Side-chain replacements in a nanobody against a bacterial tRNA methyltransferase

The binder covers a largely loop-built surface of bacterial tRNA (cytidine(34)-2'-O)-methyltransferase, where charged residues lie beside nonpolar patches. The binder is a 126-residue nanobody, numbered sequentially rather than by an antibody scheme. All structures and binding changes are computed by a structure prediction model, not measured.

Target sequence: MLVALFEPEIPQNTGNIIRLCANVGLSLDVVKPLGFTLNDKHLKRAGLDYHDRVTIFQHADAESFYAHHADRRVIAFSTKATHYYHHFQFMETDVLLFGPESRGLDQHTLSRCDATLRLPMQPVSRSLNLANTVSIVVYEALRQCDFRGLV

Starting binder: QVQLQESGGGLVAAGGSLRLSCAASGNSDFIFAMGWYRQAPGKERELVASITKRGATKYADSVKGRFTISRDNAKNTVYLAMASLKPEDTAVYYCAASQYPGRSRRGYRPEDFQYWGQGTQVTVSS

Predicted starting complex, target first:
């Protein structure tokens, strides 16, 4: 299981996600273009000392990303989905794909994924912060495998 | 929930060609992999070819270079183009679908598939 960020825009969110991935033993994919460089000071501040503990794989574009993961399920998260994340059975081989903060995943990107899921929210809410969304989804997927390898 | 309908089987002379189709209907939104298995009389069901939603393919060694699997995601339909057919290709061909990746690095096992078609007969005369 791994986390993939599609064209992430806000370095603080990516830094927080790096910290999450380090602490739960997940690798991180990013699909270019990024809204920042991986040496960005705000990203490094949010990621603290965890940058060295996470394998970050950069994909030049969406096509490279999908080809790299051709044998895995790519599970997208979008507020426009009709299926809830907590009703879905995750697998340890799944790629969890999250969209750019300002616009989410577009329909073309979603059509390339194996499933599209949403988090339940109050009716008037639009979206959650990216790092919060990633953390919630990752911990549900980990809960389903009984937090194997974690204490 | 998911229903699979095969078509395109029949009788063909050795060296000939056939194209099998299998359409998935019902609650097919989460189908990850589709494939073809075959079973000759007195033999175990064997994988012929499989394809994922994003186009990753696997083939049995006995059909590599002769058979091509393809998939139309908009129609939830999988195809098997069979060329250079041999008498040993004679079998009942089954369409299968799975919501999950195979558990083996070598591809999909029959137990990895939740949904199966009724089968279509392919007979290759010598």

In the binder's first recognition loop, CDR1, Phe30 rests on target His83, Phe88 and Ala115, and Phe32 on Arg72, Arg73 and Asp114. In CDR2, Arg54 forms a salt bridge with target Asp114 and hydrogen-bonds to the backbone of His69 and Arg72. In CDR3, Tyr100 and Pro101 lie against target Arg73 and Met91. Every replacement is in the binder, and each trial modifies the current lead, initially this design.

Carrying p.Phe32Glu, p.Lys53Tyr and p.Gln99Tyr in trial 1, the binder is predicted to bind worse than the current lead. It can no longer be placed reliably on the target. Glutamate replaces a ring with a negative charge near target Asp114, which may be repulsive. However, Lys53 and Gln99, which hydrogen-bond to the backbone of target Cys113 and Arg73 respectively, also change.

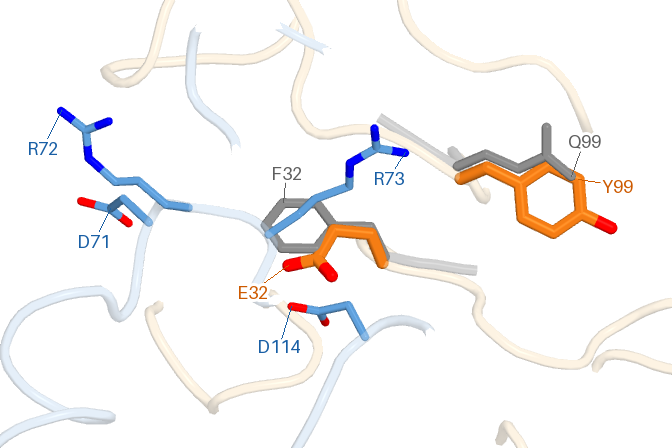
Replacements p.Phe32Glu and p.Gln99Tyr, overlaid on the earlier pose near target Arg72, Arg73 and Asp114, with old side chains gray, new ones orange and target residues blue. Each close-up shows one of several predicted models, with close polar atoms joined by dashes; the discussion ignores those that don't recur across predictions.

Carrying p.Tyr100Phe and p.Pro101Ala in trial 2, the binder is probably stronger than the current lead, by prediction. Phe100 keeps target Arg73 and Met91 and adds Gln89, while Ala101 touches only Met91. Binder Phe32 also reaches target Asp71. Dropping the hydroxyl or freeing the backbone from proline may let CDR3 settle better. Both replacements are carried forward.

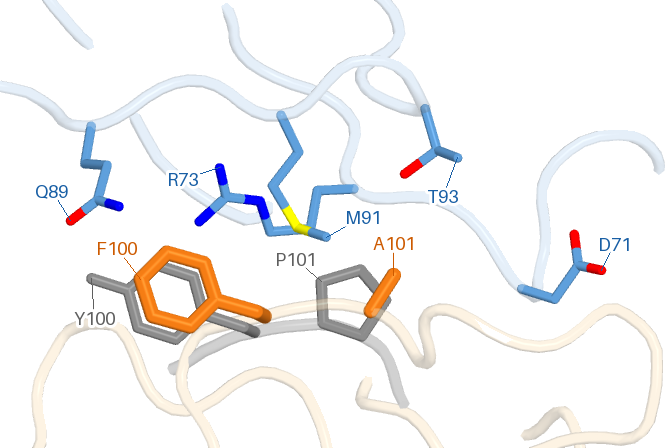
Replacements p.Pro101Ala and p.Tyr100Phe beside target Arg73, Gln89 and Met91.

Given p.Phe32Tyr and p.Lys53Asn in trial 3, the model would expect greatly diminished binding. No dependable pose emerges. Tyrosine adds a hydroxyl to a ring already closely surrounded by the target, and asparagine removes a positive charge that grazes target Cys113 and Asp114. Either could be responsible.

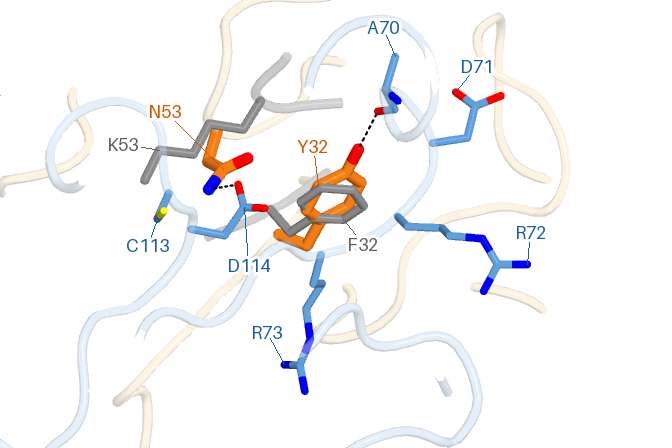
Replacements p.Phe32Tyr and p.Lys53Asn near target Arg72, Arg73 and Asp114.

In trial 4, the variant with p.Lys53Tyr, p.Arg54His and p.Phe100Gln behaves in the model as a severely compromised binder. Its placement is uncertain. Histidine is shorter than arginine and mostly neutral, so it is unlikely to preserve the bridge to target Asp114, but the simultaneous loss of Lys53 and Phe100 obscures its share.

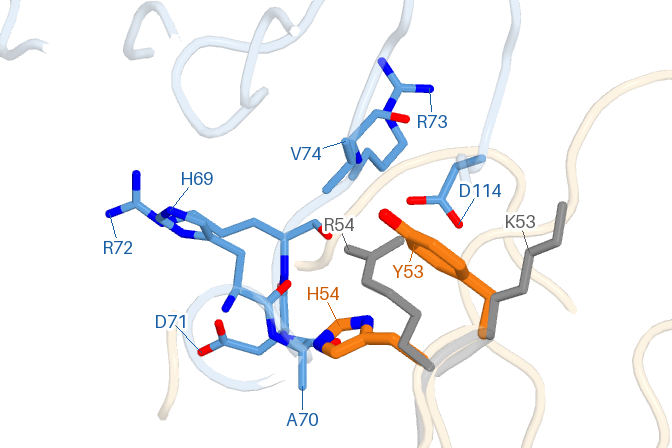
Replacements p.Arg54His and p.Lys53Tyr, overlaid on the earlier pose near target His69, Arg72 and Asp114.

Taken alone in trial 5, p.Lys53Tyr may well leave the binder far less tightly bound, according to the prediction. The pose becomes unreliable, although Lys53 only brushes target Cys113 and Asp114. That light contact does not explain so large an effect; lost charge attraction or the ring's bulk might. This replacement could also account for trials 1 and 4.

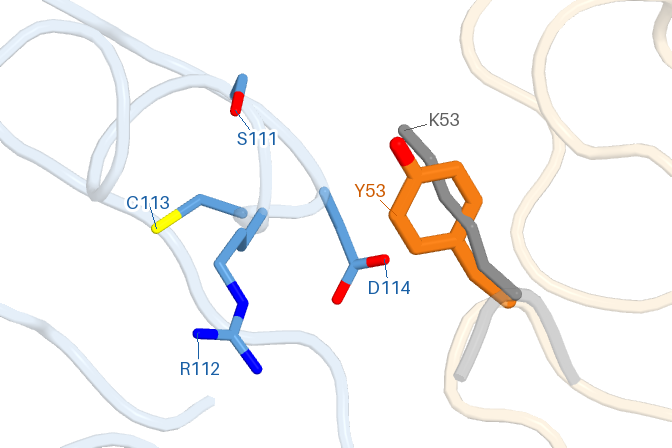
Replacement p.Lys53Tyr, overlaid on the earlier pose beside target Arg112, Cys113 and Asp114.

Trial 6 sets p.Phe30His, p.Arg54Lys and p.Phe100Leu against the current lead, and predicted binding is judged far worse. The model finds no convincing arrangement. Lysine keeps the charge but lacks the branched guanidinium group that lets arginine donate hydrogen bonds in several directions. Histidine also brings polarity to target His83 and Ala115, so the cause remains unresolved.

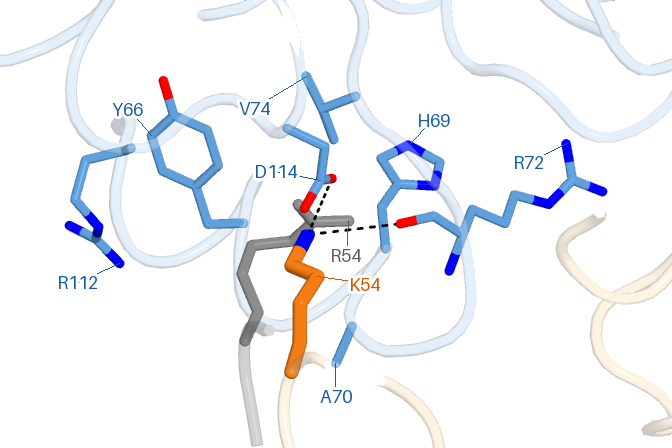
Replacement p.Arg54Lys near target His69, Arg72 and Asp114.

Carrying p.Phe32Met and p.Phe100Leu in trial 7, the binder is predicted to bind far worse than the current lead. Its position is again undefined. Both new side chains are hydrophobic, but neither offers a flat aromatic face to target Arg73, suggesting that shape matters here.

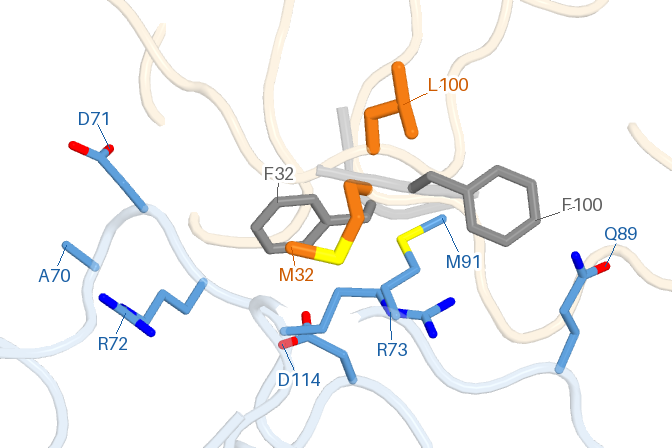
Replacements p.Phe32Met and p.Phe100Leu around target Arg73, Met91 and Asp114.

Carrying only p.Phe100Leu in trial 8, the binder is probably weaker than the current lead in the model. Leu100 retains target Gln89 and Met91 but loses Arg73, consistent with arginine favoring an aromatic partner. Elsewhere, binder Phe30 gains target Phe88 and Lys53 bonds to the Asp114 backbone, while contacts with target Tyr66, Ala70 and Asp71 lapse. The milder outcome suggests that p.Phe32Met adds to the damage in trial 7.

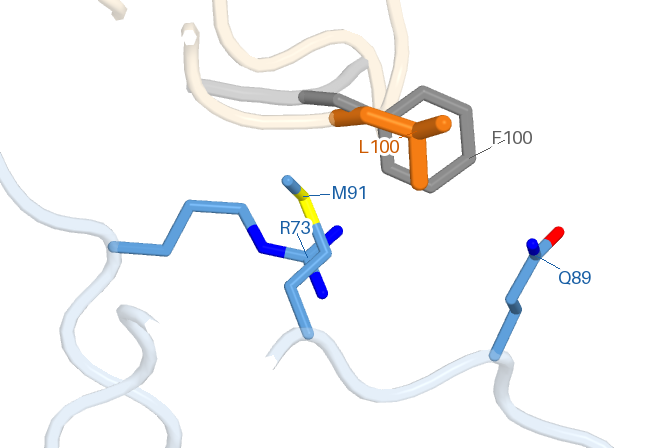
Replacement p.Phe100Leu beside target Arg73, Gln89 and Met91.

Given p.Ala101Leu in trial 9, the model would expect sharply diminished binding. No trustworthy pose remains. Alanine fits against target Met91, as the compact proline did before it, so there is probably too little room for leucine.

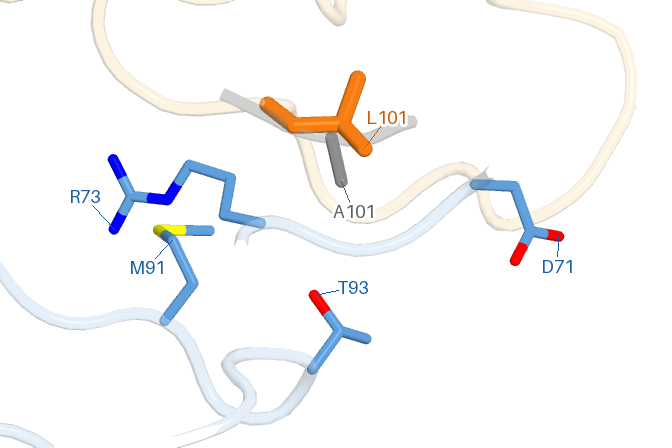
Replacement p.Ala101Leu near target Arg73, Met91 and Thr93.

In trial 10, the variant with p.Phe32Gln, p.Phe100Asp and p.Ala101Phe behaves as a badly compromised binder in prediction. It has no settled placement. Polar groups replace both rings that flank target Arg73, and a large ring enters the apparently tight space by Met91. Their effects cannot be separated.

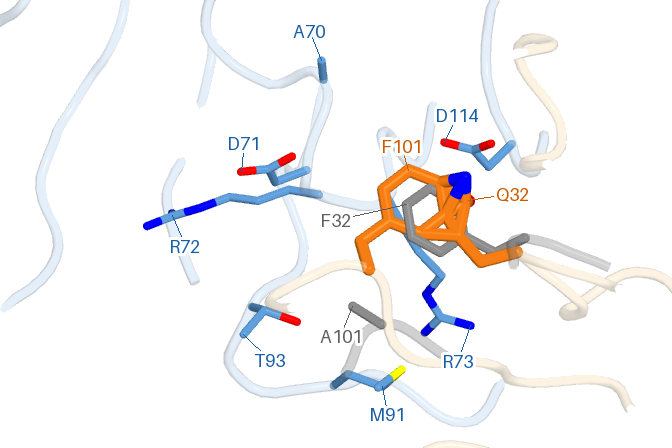
Replacements p.Ala101Phe and p.Phe32Gln near target Arg73, Met91 and Asp114.

Taken alone in trial 11, p.Ala56Asn may well tighten modelled binding over the current lead. Alanine merely rests against target Ala70 and Asp71, whereas asparagine hydrogen-bonds to Asp71, and binder Lys58 now forms a salt bridge with the same residue. The other contact shifts also appear in the weaker variant of trial 8, so these polar bonds are the likelier explanation. Asn56 is carried forward.

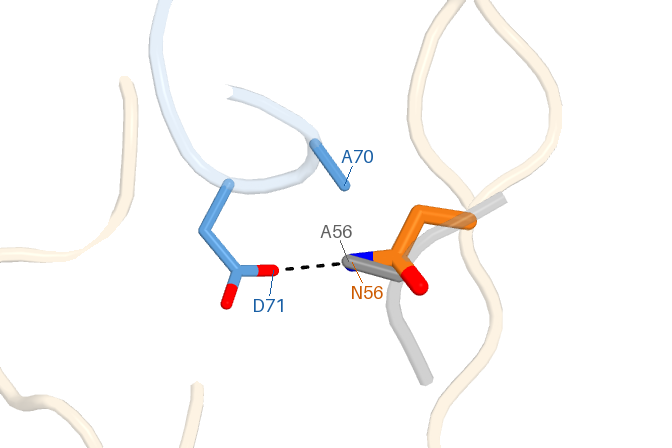
Replacement p.Ala56Asn beside target Ala70 and Asp71.

Trial 12 compares p.Phe30Tyr, p.Phe32Val and p.Asn56Leu with the current lead, and computed binding is judged much worse. The complex is poorly defined. Leucine cannot hydrogen-bond to target Asp71, valine offers less surface to Arg72 and Arg73, and tyrosine adds a hydroxyl near Phe88. Any of these may contribute.

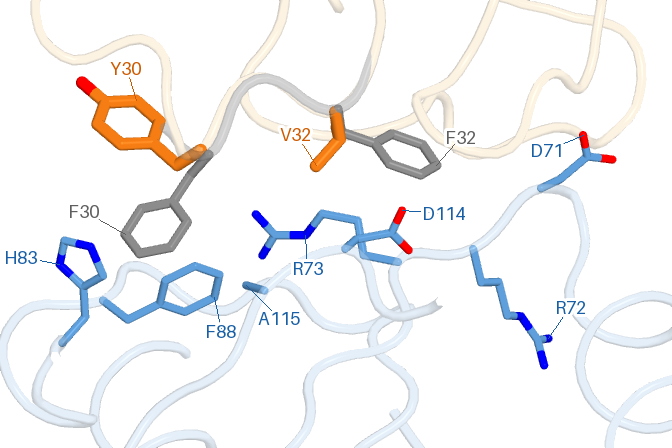
Replacements p.Phe30Tyr and p.Phe32Val, overlaid on the earlier pose near target Arg73, His83 and Phe88.

Carrying p.Ala33Val, p.Gln99Arg and p.Gly102Ala in trial 13, the binder is predicted to bind better than the current lead. Residue 33 stays clear of the target, Arg99 keeps the backbone hydrogen bond to target Arg73, and Ala102 just grazes Met91. These contacts do little to explain the gain, although steadier binder loops are a possibility. All three replacements are carried forward.

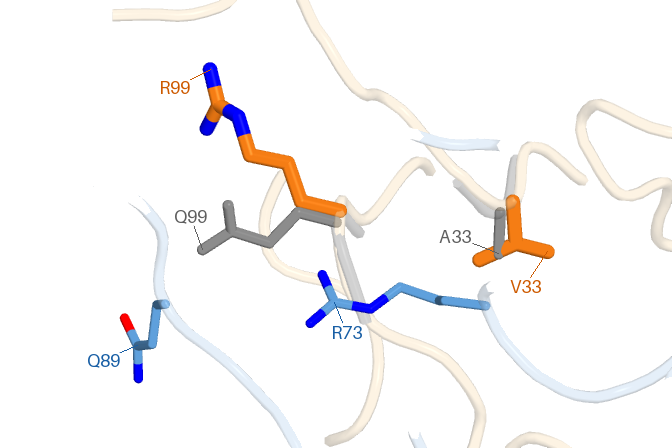
Replacements p.Gln99Arg and p.Ala33Val, with target Arg73 and Gln89.

Carrying p.Asn56Ala, p.Phe100Leu and p.Ala101Pro in trial 14, the binder is probably much weaker than the current lead, as modelled. Ala56 loses hold of target Ala70 and Asp71, and Leu100 again loses Arg73. Pro101 regains contact with Arg73, evidently without compensating. The result agrees with trials 8 and 11.

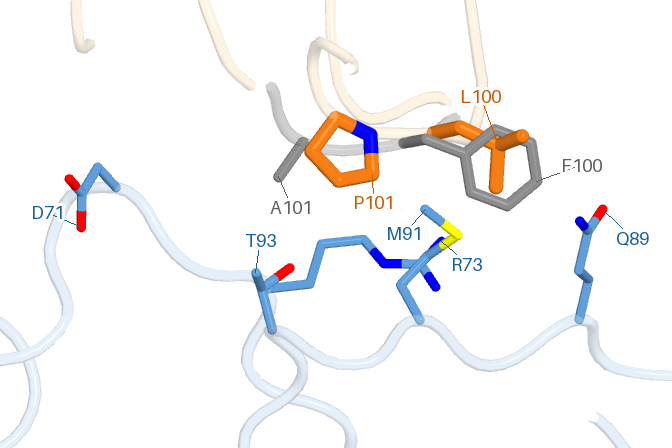
Replacements p.Phe100Leu and p.Ala101Pro near target Arg73, Gln89 and Met91.

Given p.Phe32Tyr, p.Phe100Trp and p.Ala102Arg in trial 15, the model would expect heavily diminished binding. It cannot position the binder with confidence. Every side chain grows, which may crowd the surface around target Arg73 and Met91 even though both aromatic positions stay aromatic.

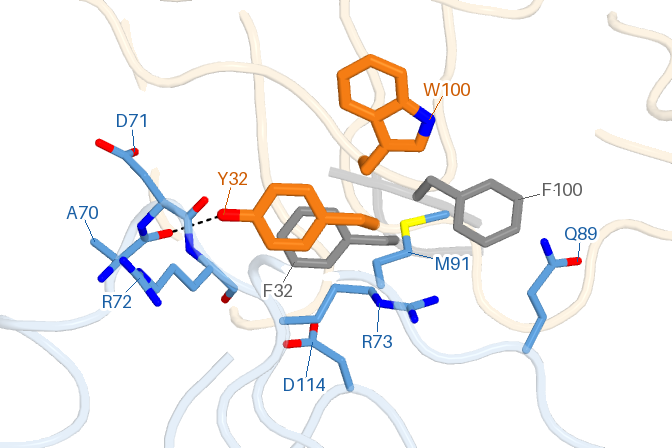
Replacements p.Phe32Tyr and p.Phe100Trp around target Arg72, Arg73 and Met91.

In trial 16, the variant with p.Asn56Tyr and p.Ala102Met behaves computationally as a seriously compromised binder. Tyr56 touches target Ala70 but makes no hydrogen bond to Asp71, and Met102 finds no lasting contact. Binder Lys58 also loses its bridge to Asp71, and Phe100 leaves target Arg73. Either replacement may drive these losses.

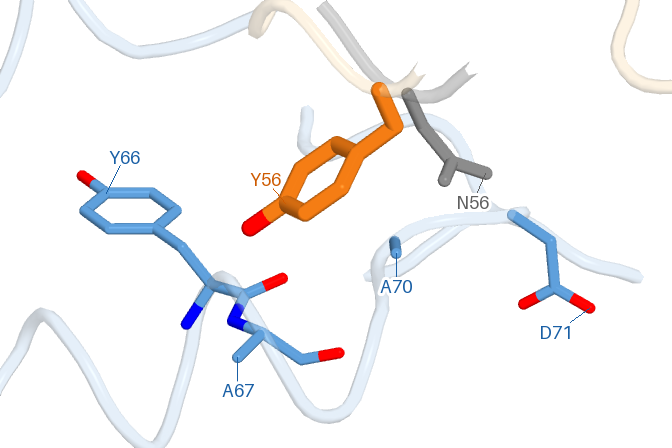
Replacement p.Asn56Tyr near target Tyr66, Ala70 and Asp71.

Taken alone in trial 17, p.Phe30Asp may well give far looser predicted binding than the current lead. Phenylalanine covers target His83, Phe88, Ala115 and Leu117, whereas aspartate holds none of them. A short, charged side chain appears poorly suited to this mostly nonpolar patch.

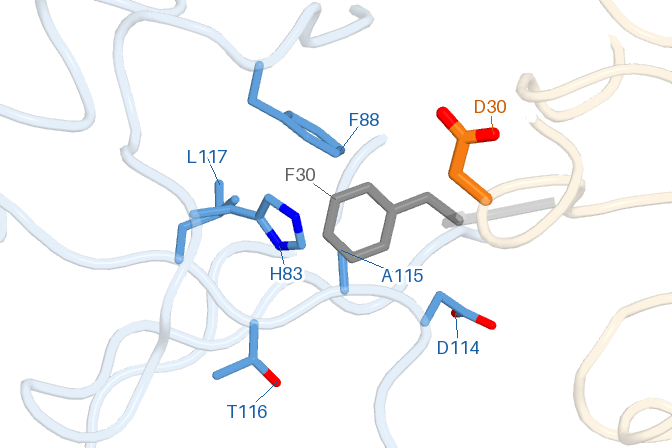
Replacement p.Phe30Asp near target His83, Phe88, Ala115 and Leu117.

The best design overall comes from trial 13 and combines p.Ala33Val, p.Ala56Asn, p.Gln99Arg, p.Tyr100Phe, p.Pro101Ala and p.Gly102Ala. It is predicted to bind far better than the starting design, with a confidently modelled interface.

Final binder: QVQLQESGGGLVAAGGSLRLSCAASGNSDFIFVMGWYRQAPGKERELVASITKRGNTKYADSVKGRFTISRDNAKNTVYLAMASLKPEDTAVYYCAASRFAARSRRGYRPEDFQYWGQGTQVTVSS

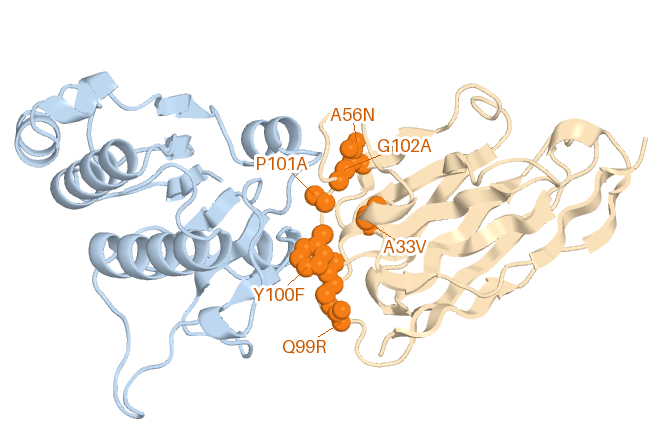
The final complex, with the target pale blue, the binder pale orange and side chains that differ from the start as orange spheres.

For this target, the predictions favor phenylalanine at binder position 30, on the patch around target Phe88, and at position 100, against Arg73, Gln89 and Met91. They favor a small residue at 101, asparagine at 56 with Lys58 to engage target Asp71, and lysine at 53 beside Asp114. Phe32 and Arg54 also appear central, although they are only ever replaced alongside other residues. Val33, Arg99 and Ala102 are supported only as a group.

The clearest things to avoid are aspartate at 30, tyrosine at 53 and leucine at 100 or 101, each of which lowers predicted binding on its own. Combined replacements also argue against bulk at 56 and 102. Overall, the predictions favor aromatic faces on the target's nonpolar patches and arginines, hydrogen-bond donors and positive charges at its aspartates, and little bulk beside Phe100.